Q: An aspartate near the start of a helix, just after a glutamate, marks this site on a bacterial nucleotide pyrophosphohydrolase. The binder is an antibody Fv.

Target sequence: MRRELDALLAFHRAMNSYIAERPTARLPEDVAAVRLALLEEELQEYREALAAGDLATIADALTDLLYVLLGTFVSHGLQDVAEALFDEVHRSNMTKRGPDGQVLYREDGKVLKPPTYEPPDLRRVLAEGRSQP

Starting Fv: VH: EVQLQESGPSLVKPSQTLSLTCSVTGDSLSNPFWSWIRKFPGNKLEYMGYILLLGTTKYHPSLKSRISITRDTSKNQYYLQLNSVTTEDTATYYCASGILNVWGAGTTVTVSS VL: DIVLTQSPATLSVTPGDSVSLSCRASQSIDKSLHWYQQKSHESPRLLIKYASQLESGIPSRFSGSGSGTDFTLSINSVETEDFGMYFCQQRFDFPFTFGGGTKLEIK

Structure prediction before any mutation:
């Protein structure tokens, strides 16, 4: 994930797009509007690609969505903590397996949370990952 | 490369609806949102609102009851409607790209009886 | 609403002078402050974005600085083509707002 974030940093610098130097929740509202619009557009293109049933079009839509998502991490200044955030979310999701190894499902197929589920602690990850040169 | 041009009436009577069109030529895919801005006599600029690529809008609170910004992607056009105009709506109206690096030429609209 | 106060309202200079234009925000807008030039009978032209980033195609005699509430546009060695109106704009919080403008005129 670091290689891909470095590419997005380079792209944002080349295009004079917004980069936060540190993790930040509050973006300038025009920047936030841009990121939201781009994510919505790429999600819509994935929906259309599914309807078309063409694998190359699906791959393009997914790759564009990922590109915009990673650019949005860069806009929020999350590039240096993104891997740690992902690892913590992954750890948490893997605790959705019960103590006997069973996975419970909702009727629509969503994985349910057992009593042993441990939610992600993203505040801790952000605090530990805060960059001090 | 991207070019914007406003079109519409130069004179509108009070209480009528002002309708303007912004026609975009050149790179039609690159800009995630589009804006309408107006300049009053005396050089006061007001940001009226924007529309995102999928149609989400945001409007200046003082205009929220009277303004509508819409788009037609097949024509590459953006529209401004301002209802119930008064002489205080007399201004030069501009459309612009979302980051306001490209502006149309502007169209002067006078509201008068 | 975030109010942007520009000063001076009018600045009279001779070509070759260096000048600074001020824009003050009523609350912190971080670096979300943008500068425009508007000459008579023309549309506004973006000069500086995010307080200090020079827009492509703008002469290097223009520069911007500031963060938070106090911002400055500087023109090193004013040229005759630089006379006109200058506006600051914030896009940190909606509604986006403009300053009242500074007129740069020949002395």
């Amino acid at each position: 994930m670091r290689r891909e974030l470095d590419a997005l940093l380079a792209f944002h610098r080349a295009m004079n797009s917004y980069i936060a130097e540190r993790p930040t929740a509050r973006l300038p509202e025009d920047v936030a509007a841009v990121r939201l619009a781009l994510l919505e557009e790429e999600l819509q293109e994935y929906r259309e690609a599914l309807a078309a049933g063409d694998l190359a079009t699906i791959a393009d839509a997914l790759t564009d969505l990922l590109y915009v998502l990673l650019g949005t991490f860069v806009s929020h200044g999350l590039q240096d903590v993104a891997e740690a955030l992902f690892d913590e979310v992954h750890r948490s999701n893997m605790t959705k397996r019960g103590p006997d190894g069973q996975v419970l499902y909702r009727e629509d197929g969503k994985v349910l949370k057992p009593p042993t589920y441990e939610p992600p602690d993203l505040r801790r990850v952000l605090a530990e990952g805060r960059s001090q040169p | 490369e991207v070019q914007l041009q406003e079109s519409g009436p130069s004179l509108v009577k009070p209480s009528q609806t002002l309708s303007l069109t912004c026609s975009v030529t050149g790179d039609s895919l690159s800009n995630p949102f589009w804006s309408w801005i107006r300049k009053f006599p005396g050089n006061k600029l007001e940001y009226m609102g924007y529309i995102l690529l999928l149609g989400t809008t945001k409007y200046h609170p003082s205009l929220k009851s009277r303004i509508s910004i819409t788009r037609d992607t097949s024509k590459n056009q953006y529209y401004l409607q301002l209802n119930s105009v008064t002489t205080e709506d007399t201004a030069t109206y501009y459309c612009a790209s979302g980051i306001l690096n490209v502006w149309g030429a502007g169209t002067t609209v006078t509201v008068s009886s | 609403d975030i109010v942007l106060t520009q000063s001076p309202a009018t600045l009279s200079v001779t070509p070759g002078d260096s000048v600074s234009l001020s824009c003050r925000a009523s609350q912190s807008i971080d670096k979300s402050l943008h500068w425009y030039q508007q000459k008579s009978h023309e549309s506004p032209r973006l000069l500086i974005k995010y307080a200090s980033q020079l827009e492509s195609g703008i002469p290097s005699r223009f520069s911007g600085s500031g963060s938070g509430t106090d911002f400055t546009l500087s023109i090193n060695s004013v040229e005759t083509e630089d006379f006109g109106m200058y506006f600051c704009q914030q896009r940190f919080d909606f509604p986006f707002t403009f300053g009242g403008g500074t007129k740069l005129e020949i002395k």

How does it meet that aspartate?

A: With numbering sequential along each chain, rather than by an antibody scheme, the aspartate is target D30, and light-chain R91 forms a salt bridge with it. The heavy chain lies along the helix, and the light chain also covers the preceding loop. All structures and outcomes here come from computation, with no affinity measured. Each mutant is compared with the baseline, the best design so far.

Q: Were the binder to carry heavy-chain L52→H and light-chain Y50→W, how would it fare?

A: Likely far worse than the baseline. L52, in CDR-H2, rests on target A37, and Y50, in CDR-L2, lies against target Y18 and V31. The mutant cannot be placed reliably. Polarity beside the alanine or the bulkier ring could be responsible, but the two are not separated.

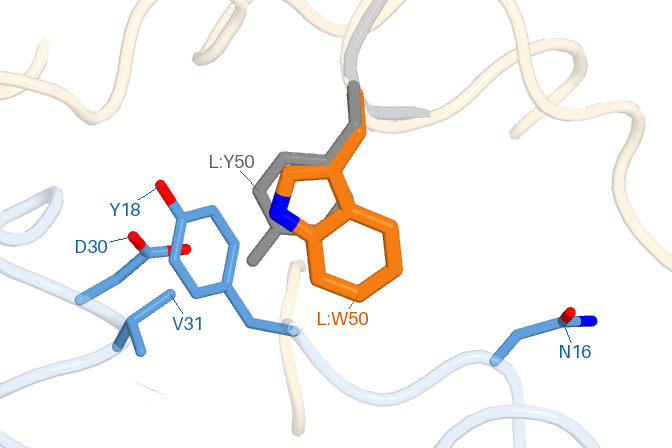
Light-chain Y50→W, laid onto the earlier design's pose, near target N16, Y18, D30 and V31, with the old side chain gray, the new one orange and target residues blue. Dashes in these pictures mark polar contacts in a single prediction; the description keeps to bonds found in a majority of the models.

Q: Would ordering light-chain S32→R with F94→L give me a better binder?

A: No, a worse one is predicted. S32, in CDR-L1, sits against target P28, while F94, in CDR-L3, hydrogen-bonds through its backbone to target E29. Arginine may crowd a spot that suits serine, but the mutant's pose is too uncertain to tell.

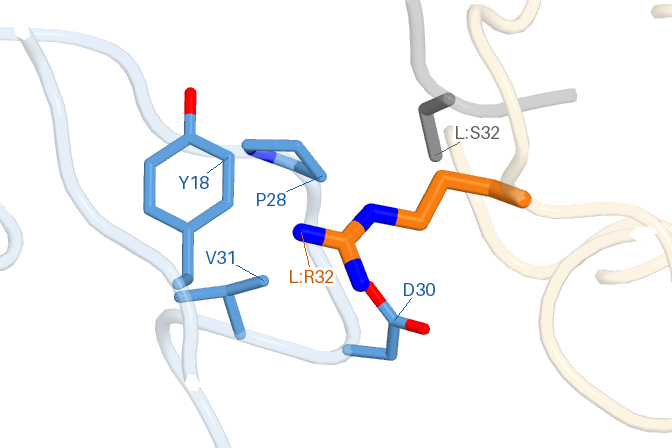
Light-chain S32→R with target Y18, P28, D30 and V31.

Q: Does light-chain R91→N improve binding, or is it a liability?

A: It is a large predicted liability. Besides pairing with target D30, this CDR-L3 arginine makes backbone hydrogen bonds to E29 and D30. No dependable pose emerges with asparagine, which is shorter and uncharged, suggesting that the salt bridge anchors the interface.

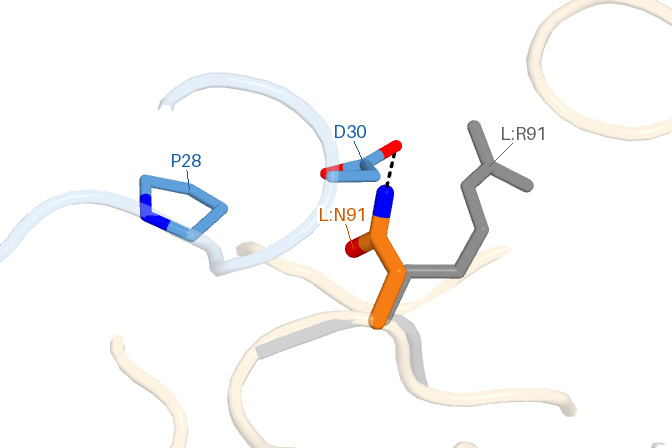
Light-chain R91→N beside target P28 and D30.

Q: Does binding survive heavy-chain Y50→I intact?

A: No, it is predicted to weaken, and the pose becomes uncertain. This CDR-H2 tyrosine only grazes target A33, so its contacts do not explain the loss.

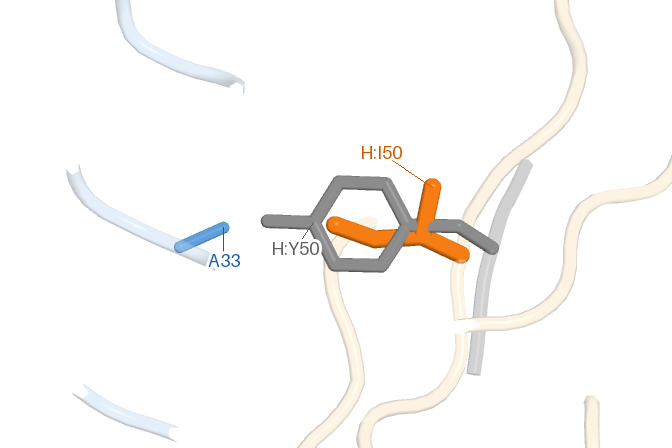
Heavy-chain Y50→I near target A33.

Q: How would a binder carrying heavy-chain L52→E and light-chain S32→M fare?

A: Likely far worse than the baseline. The original residues touch target A37 and P28, respectively, and the mutant has no trustworthy pose. Glutamate brings negative charge toward a helix already bearing E40 and E41, and methionine needs more room than serine. Either could hurt.

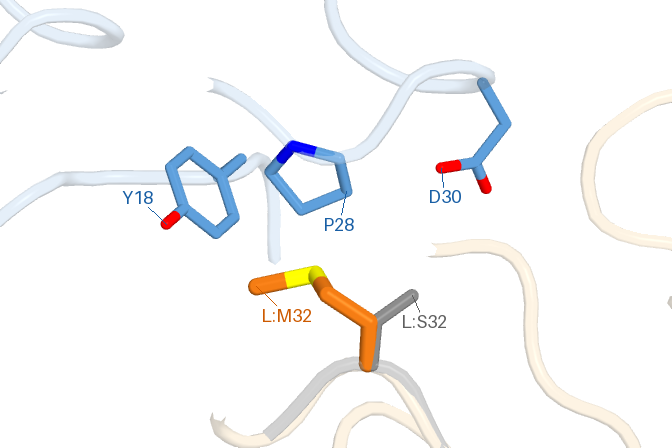
Light-chain S32→M, laid onto the earlier design's pose, with target Y18, P28 and D30.

Q: Would ordering light-chain K31→R with F92→W get me a better binder?

A: Yes, the prediction is a better binder. K31, in CDR-L1, has no lasting contact, whereas arginine forms a salt bridge with target E21. In CDR-L3, tryptophan keeps phenylalanine's contacts with target R26 and P28 and the backbone bond to E29. It adds contact with L27 and a backbone hydrogen bond involving R26. Both substitutions plausibly tighten the hold on the loop, and they enter the baseline together.

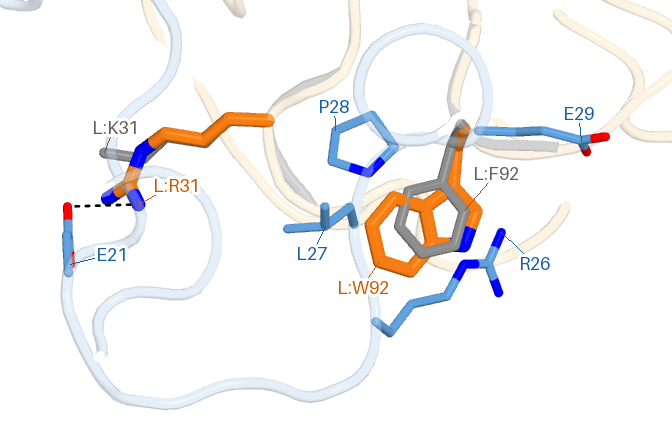
Light-chain F92→W and K31→R with target E21, R26, L27, P28 and E29.

Q: Is heavy-chain F33→L an improvement or a liability?

A: It improves predicted binding and is carried forward. Both side chains at this CDR-H1 position touch target V34. Elsewhere, heavy-chain P32 gains contact with target L38, and light-chain F96 with target E29. The smaller leucine may let the Fv settle closer to the helix.

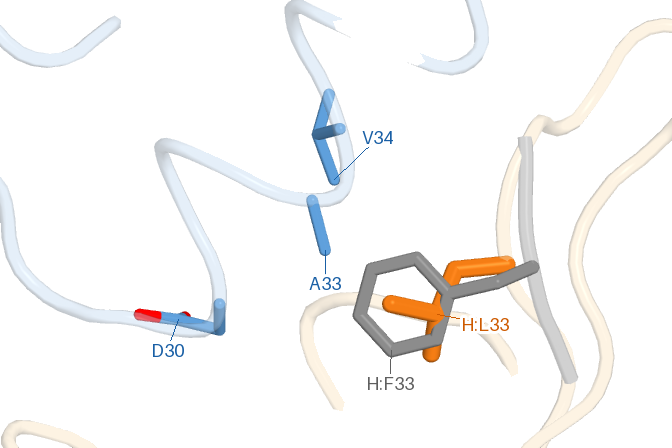
Heavy-chain F33→L beside target D30, A33 and V34.

Q: Does binding come through heavy-chain L52→F intact?

A: No, it weakens in the prediction. Phenylalanine reaches target A33 as well as A37, and heavy-chain P32 also gains A37, but light-chain R31 loses its salt bridge to target E21. The ring may shift the whole Fv, buying local contact at a distant cost.

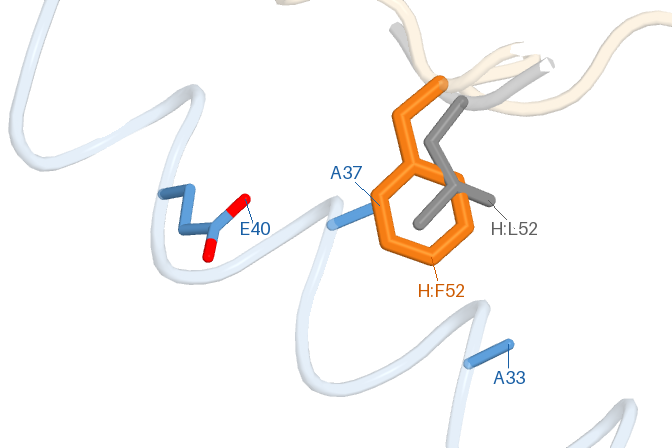
Heavy-chain L52→F with target A33, A37 and E40.

Q: Were it to carry light-chain R91→K and D93→E, how would it compare?

A: Likely worse than the baseline. Lysine still touches target D30 and keeps the backbone bond to E29, but the salt bridge disappears. Glutamate retains D93's salt bridge to target R26 and no longer sits close to the like-charged E29. The lost bridge is the likelier cause, hinting that arginine's reach and forked tip matter as well as its charge.

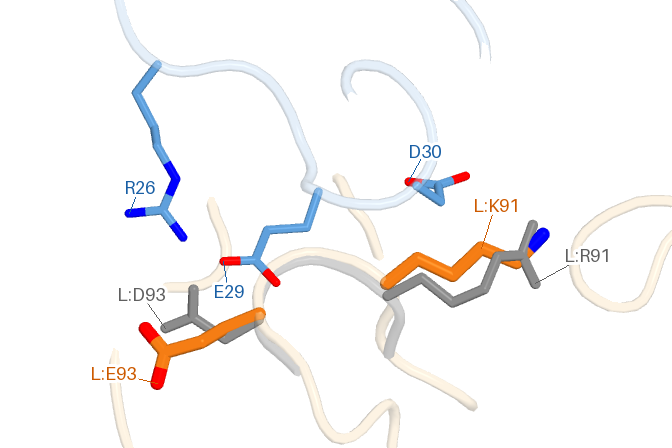
Light-chain R91→K and D93→E with target R26, E29 and D30.

Q: Would ordering heavy-chain Y50→I on the present baseline give me a better binder?

A: No, a worse one is again expected. The tyrosine's faint touch on target A33 gives way to no consistent contact. The ring may support neighboring binder loops, though the target contacts cannot show that.

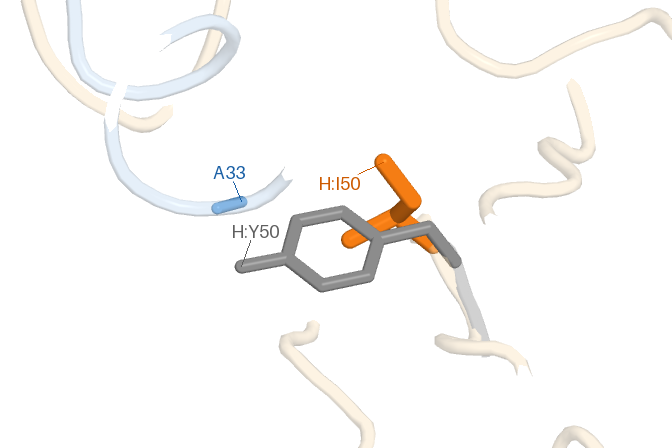
Heavy-chain Y50→I and target A33.

Q: Does light-chain L54→H help binding or harm it?

A: Neither; it is predicted to be neutral, so leucine stays. This CDR-L2 residue merely brushes target N16, and histidine makes no persistent contact, as fits a position at the rim.

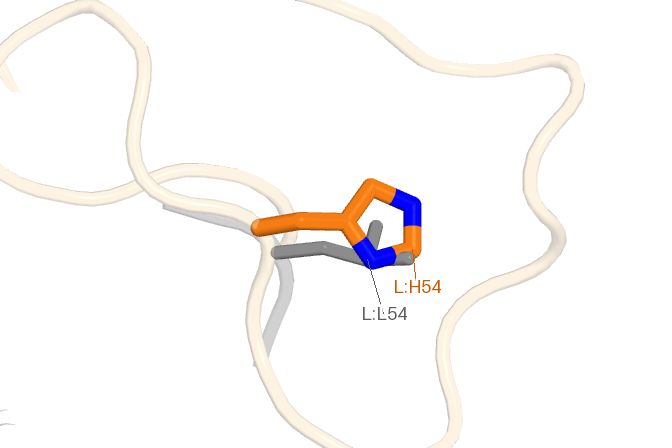
Light-chain L54→H, with no target residue close enough to draw.

Q: Does binding survive light-chain S32→R with R91→F?

A: No, it is predicted to weaken greatly. Phenylalanine touches target D30 but loses the salt bridge and the backbone bond to E29. R32 takes over the bridge to D30 and contacts Y18 as well as P28. The heavy chain gains contacts with target E29, L36 and A37 but loses those with V34 and L38. Supplying the charge from another position apparently fails to preserve the fit.

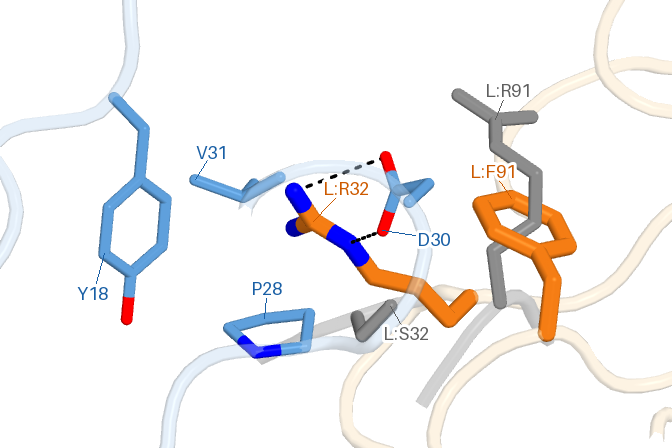
Light-chain S32→R and R91→F with target Y18, P28, D30 and V31.

Q: How would the binder fare with light-chain F96→L?

A: Likely worse than the baseline. This CDR-L3 ring lies against target E29 and D30, while leucine reaches only E29. Light-chain F94 trades its backbone hydrogen bond to E29 for simple contact. Heavy-chain Y50 gains a hydrogen bond to E29 and firmer contact with A33, evidently too little to compensate. The ring probably helps seat the acidic pair.

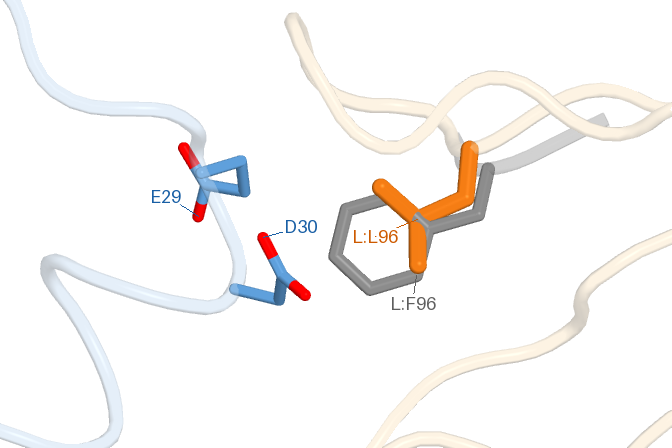
Light-chain F96→L beside target E29 and D30.

Q: Would ordering light-chain W92→V with F96→K give me a better binder?

A: No, the prediction is a worse binder. Valine keeps contact with target R26 and the backbone bond to E29, but gives up L27, P28 and the hydrogen bond to R26. Lysine adds a salt bridge to D30 and loses contact with E29. Heavy-chain L33 and Y50 pick up contacts with that acidic pair, but heavy-chain contacts with L38 and E41 go, as does light-chain R31's bond to the target I19 backbone. An extra charge pair seems a poor exchange for both rings.

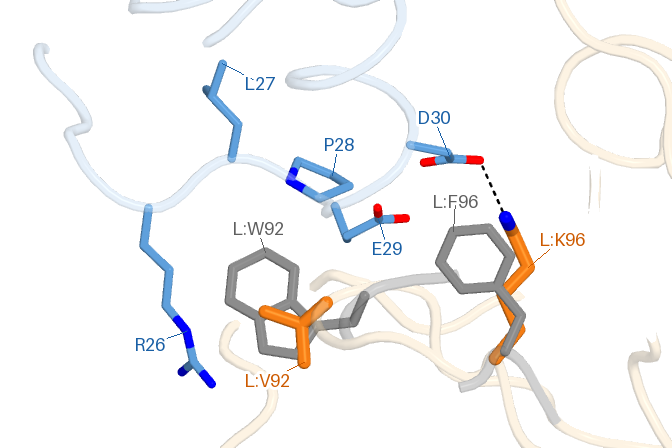
Light-chain W92→V and F96→K with target R26, L27, P28, E29 and D30.

Q: Do heavy-chain L53→S and light-chain K49→R improve binding, or are they a liability?

A: They improve predicted binding, and both are kept. In CDR-H2, leucine only leans on target E41, whereas serine also hydrogen-bonds to it. In the framework, arginine keeps lysine's contact with target N16 and adds a hydrogen bond to its backbone. Light-chain Q53 also gains a bond to N16, while heavy-chain P32 reaches A37 and heavy-chain L54 reaches E41. Hydrogen-bond donors seem to suit both polar ends of the site, though neither substitution can be credited alone.

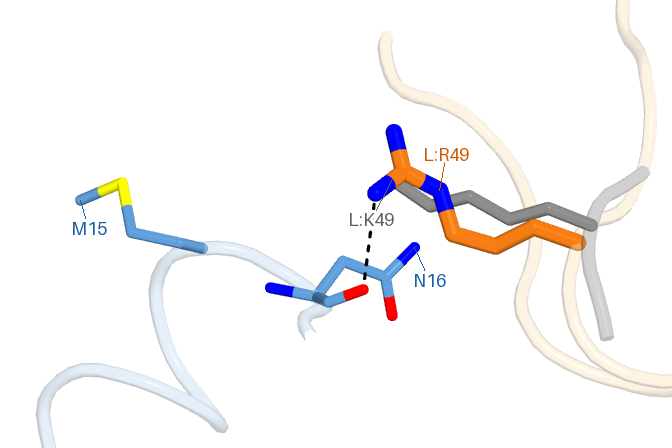
Light-chain K49→R beside target M15 and N16.

Q: Which design is best overall?

A: That last mutant, which combines heavy-chain F33→L and L53→S with light-chain K31→R, K49→R and F92→W. It is predicted to be far better than the start, with moderate confidence in the modelled interface.

Final Fv: VH: EVQLQESGPSLVKPSQTLSLTCSVTGDSLSNPLWSWIRKFPGNKLEYMGYILSLGTTKYHPSLKSRISITRDTSKNQYYLQLNSVTTEDTATYYCASGILNVWGAGTTVTVSS VL: DIVLTQSPATLSVTPGDSVSLSCRASQSIDRSLHWYQQKSHESPRLLIRYASQLESGIPSRFSGSGSGTDFTLSINSVETEDFGMYFCQQRWDFPFTFGGGTKLEIK

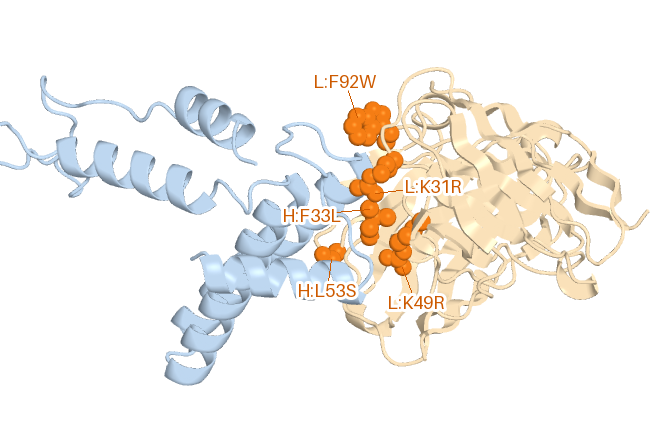
The whole final complex, with the target pale blue, the binder pale orange and side chains that differ from the start as orange spheres.

Q: What does this target want from a binder?

A: The predictions favor an interface centered on target E29 and D30, with arginine at light-chain 91 pairing with D30 and phenylalanine at light-chain 96 against both. In the best design, heavy-chain K58 also pairs with E29, and light-chain D93 with target R26.

Along the helix, they favor moderate hydrophobic side chains, with leucines at heavy-chain 33 and 52 facing V34 and A37. With support only from paired substitutions, they favor tryptophan at light-chain 92 over R26 to P28, arginines at light-chain 31 and 49 for E21 and N16, and serine at heavy-chain 53 for E41.

They argue against replacing light-chain R91, shrinking light-chain F96, putting a ring at heavy-chain 52, or swapping heavy-chain Y50 for isoleucine. Enlarging light-chain S32 also looks risky, although it never changes alone. A new local contact is no assurance of a predicted gain when it disturbs the fit elsewhere.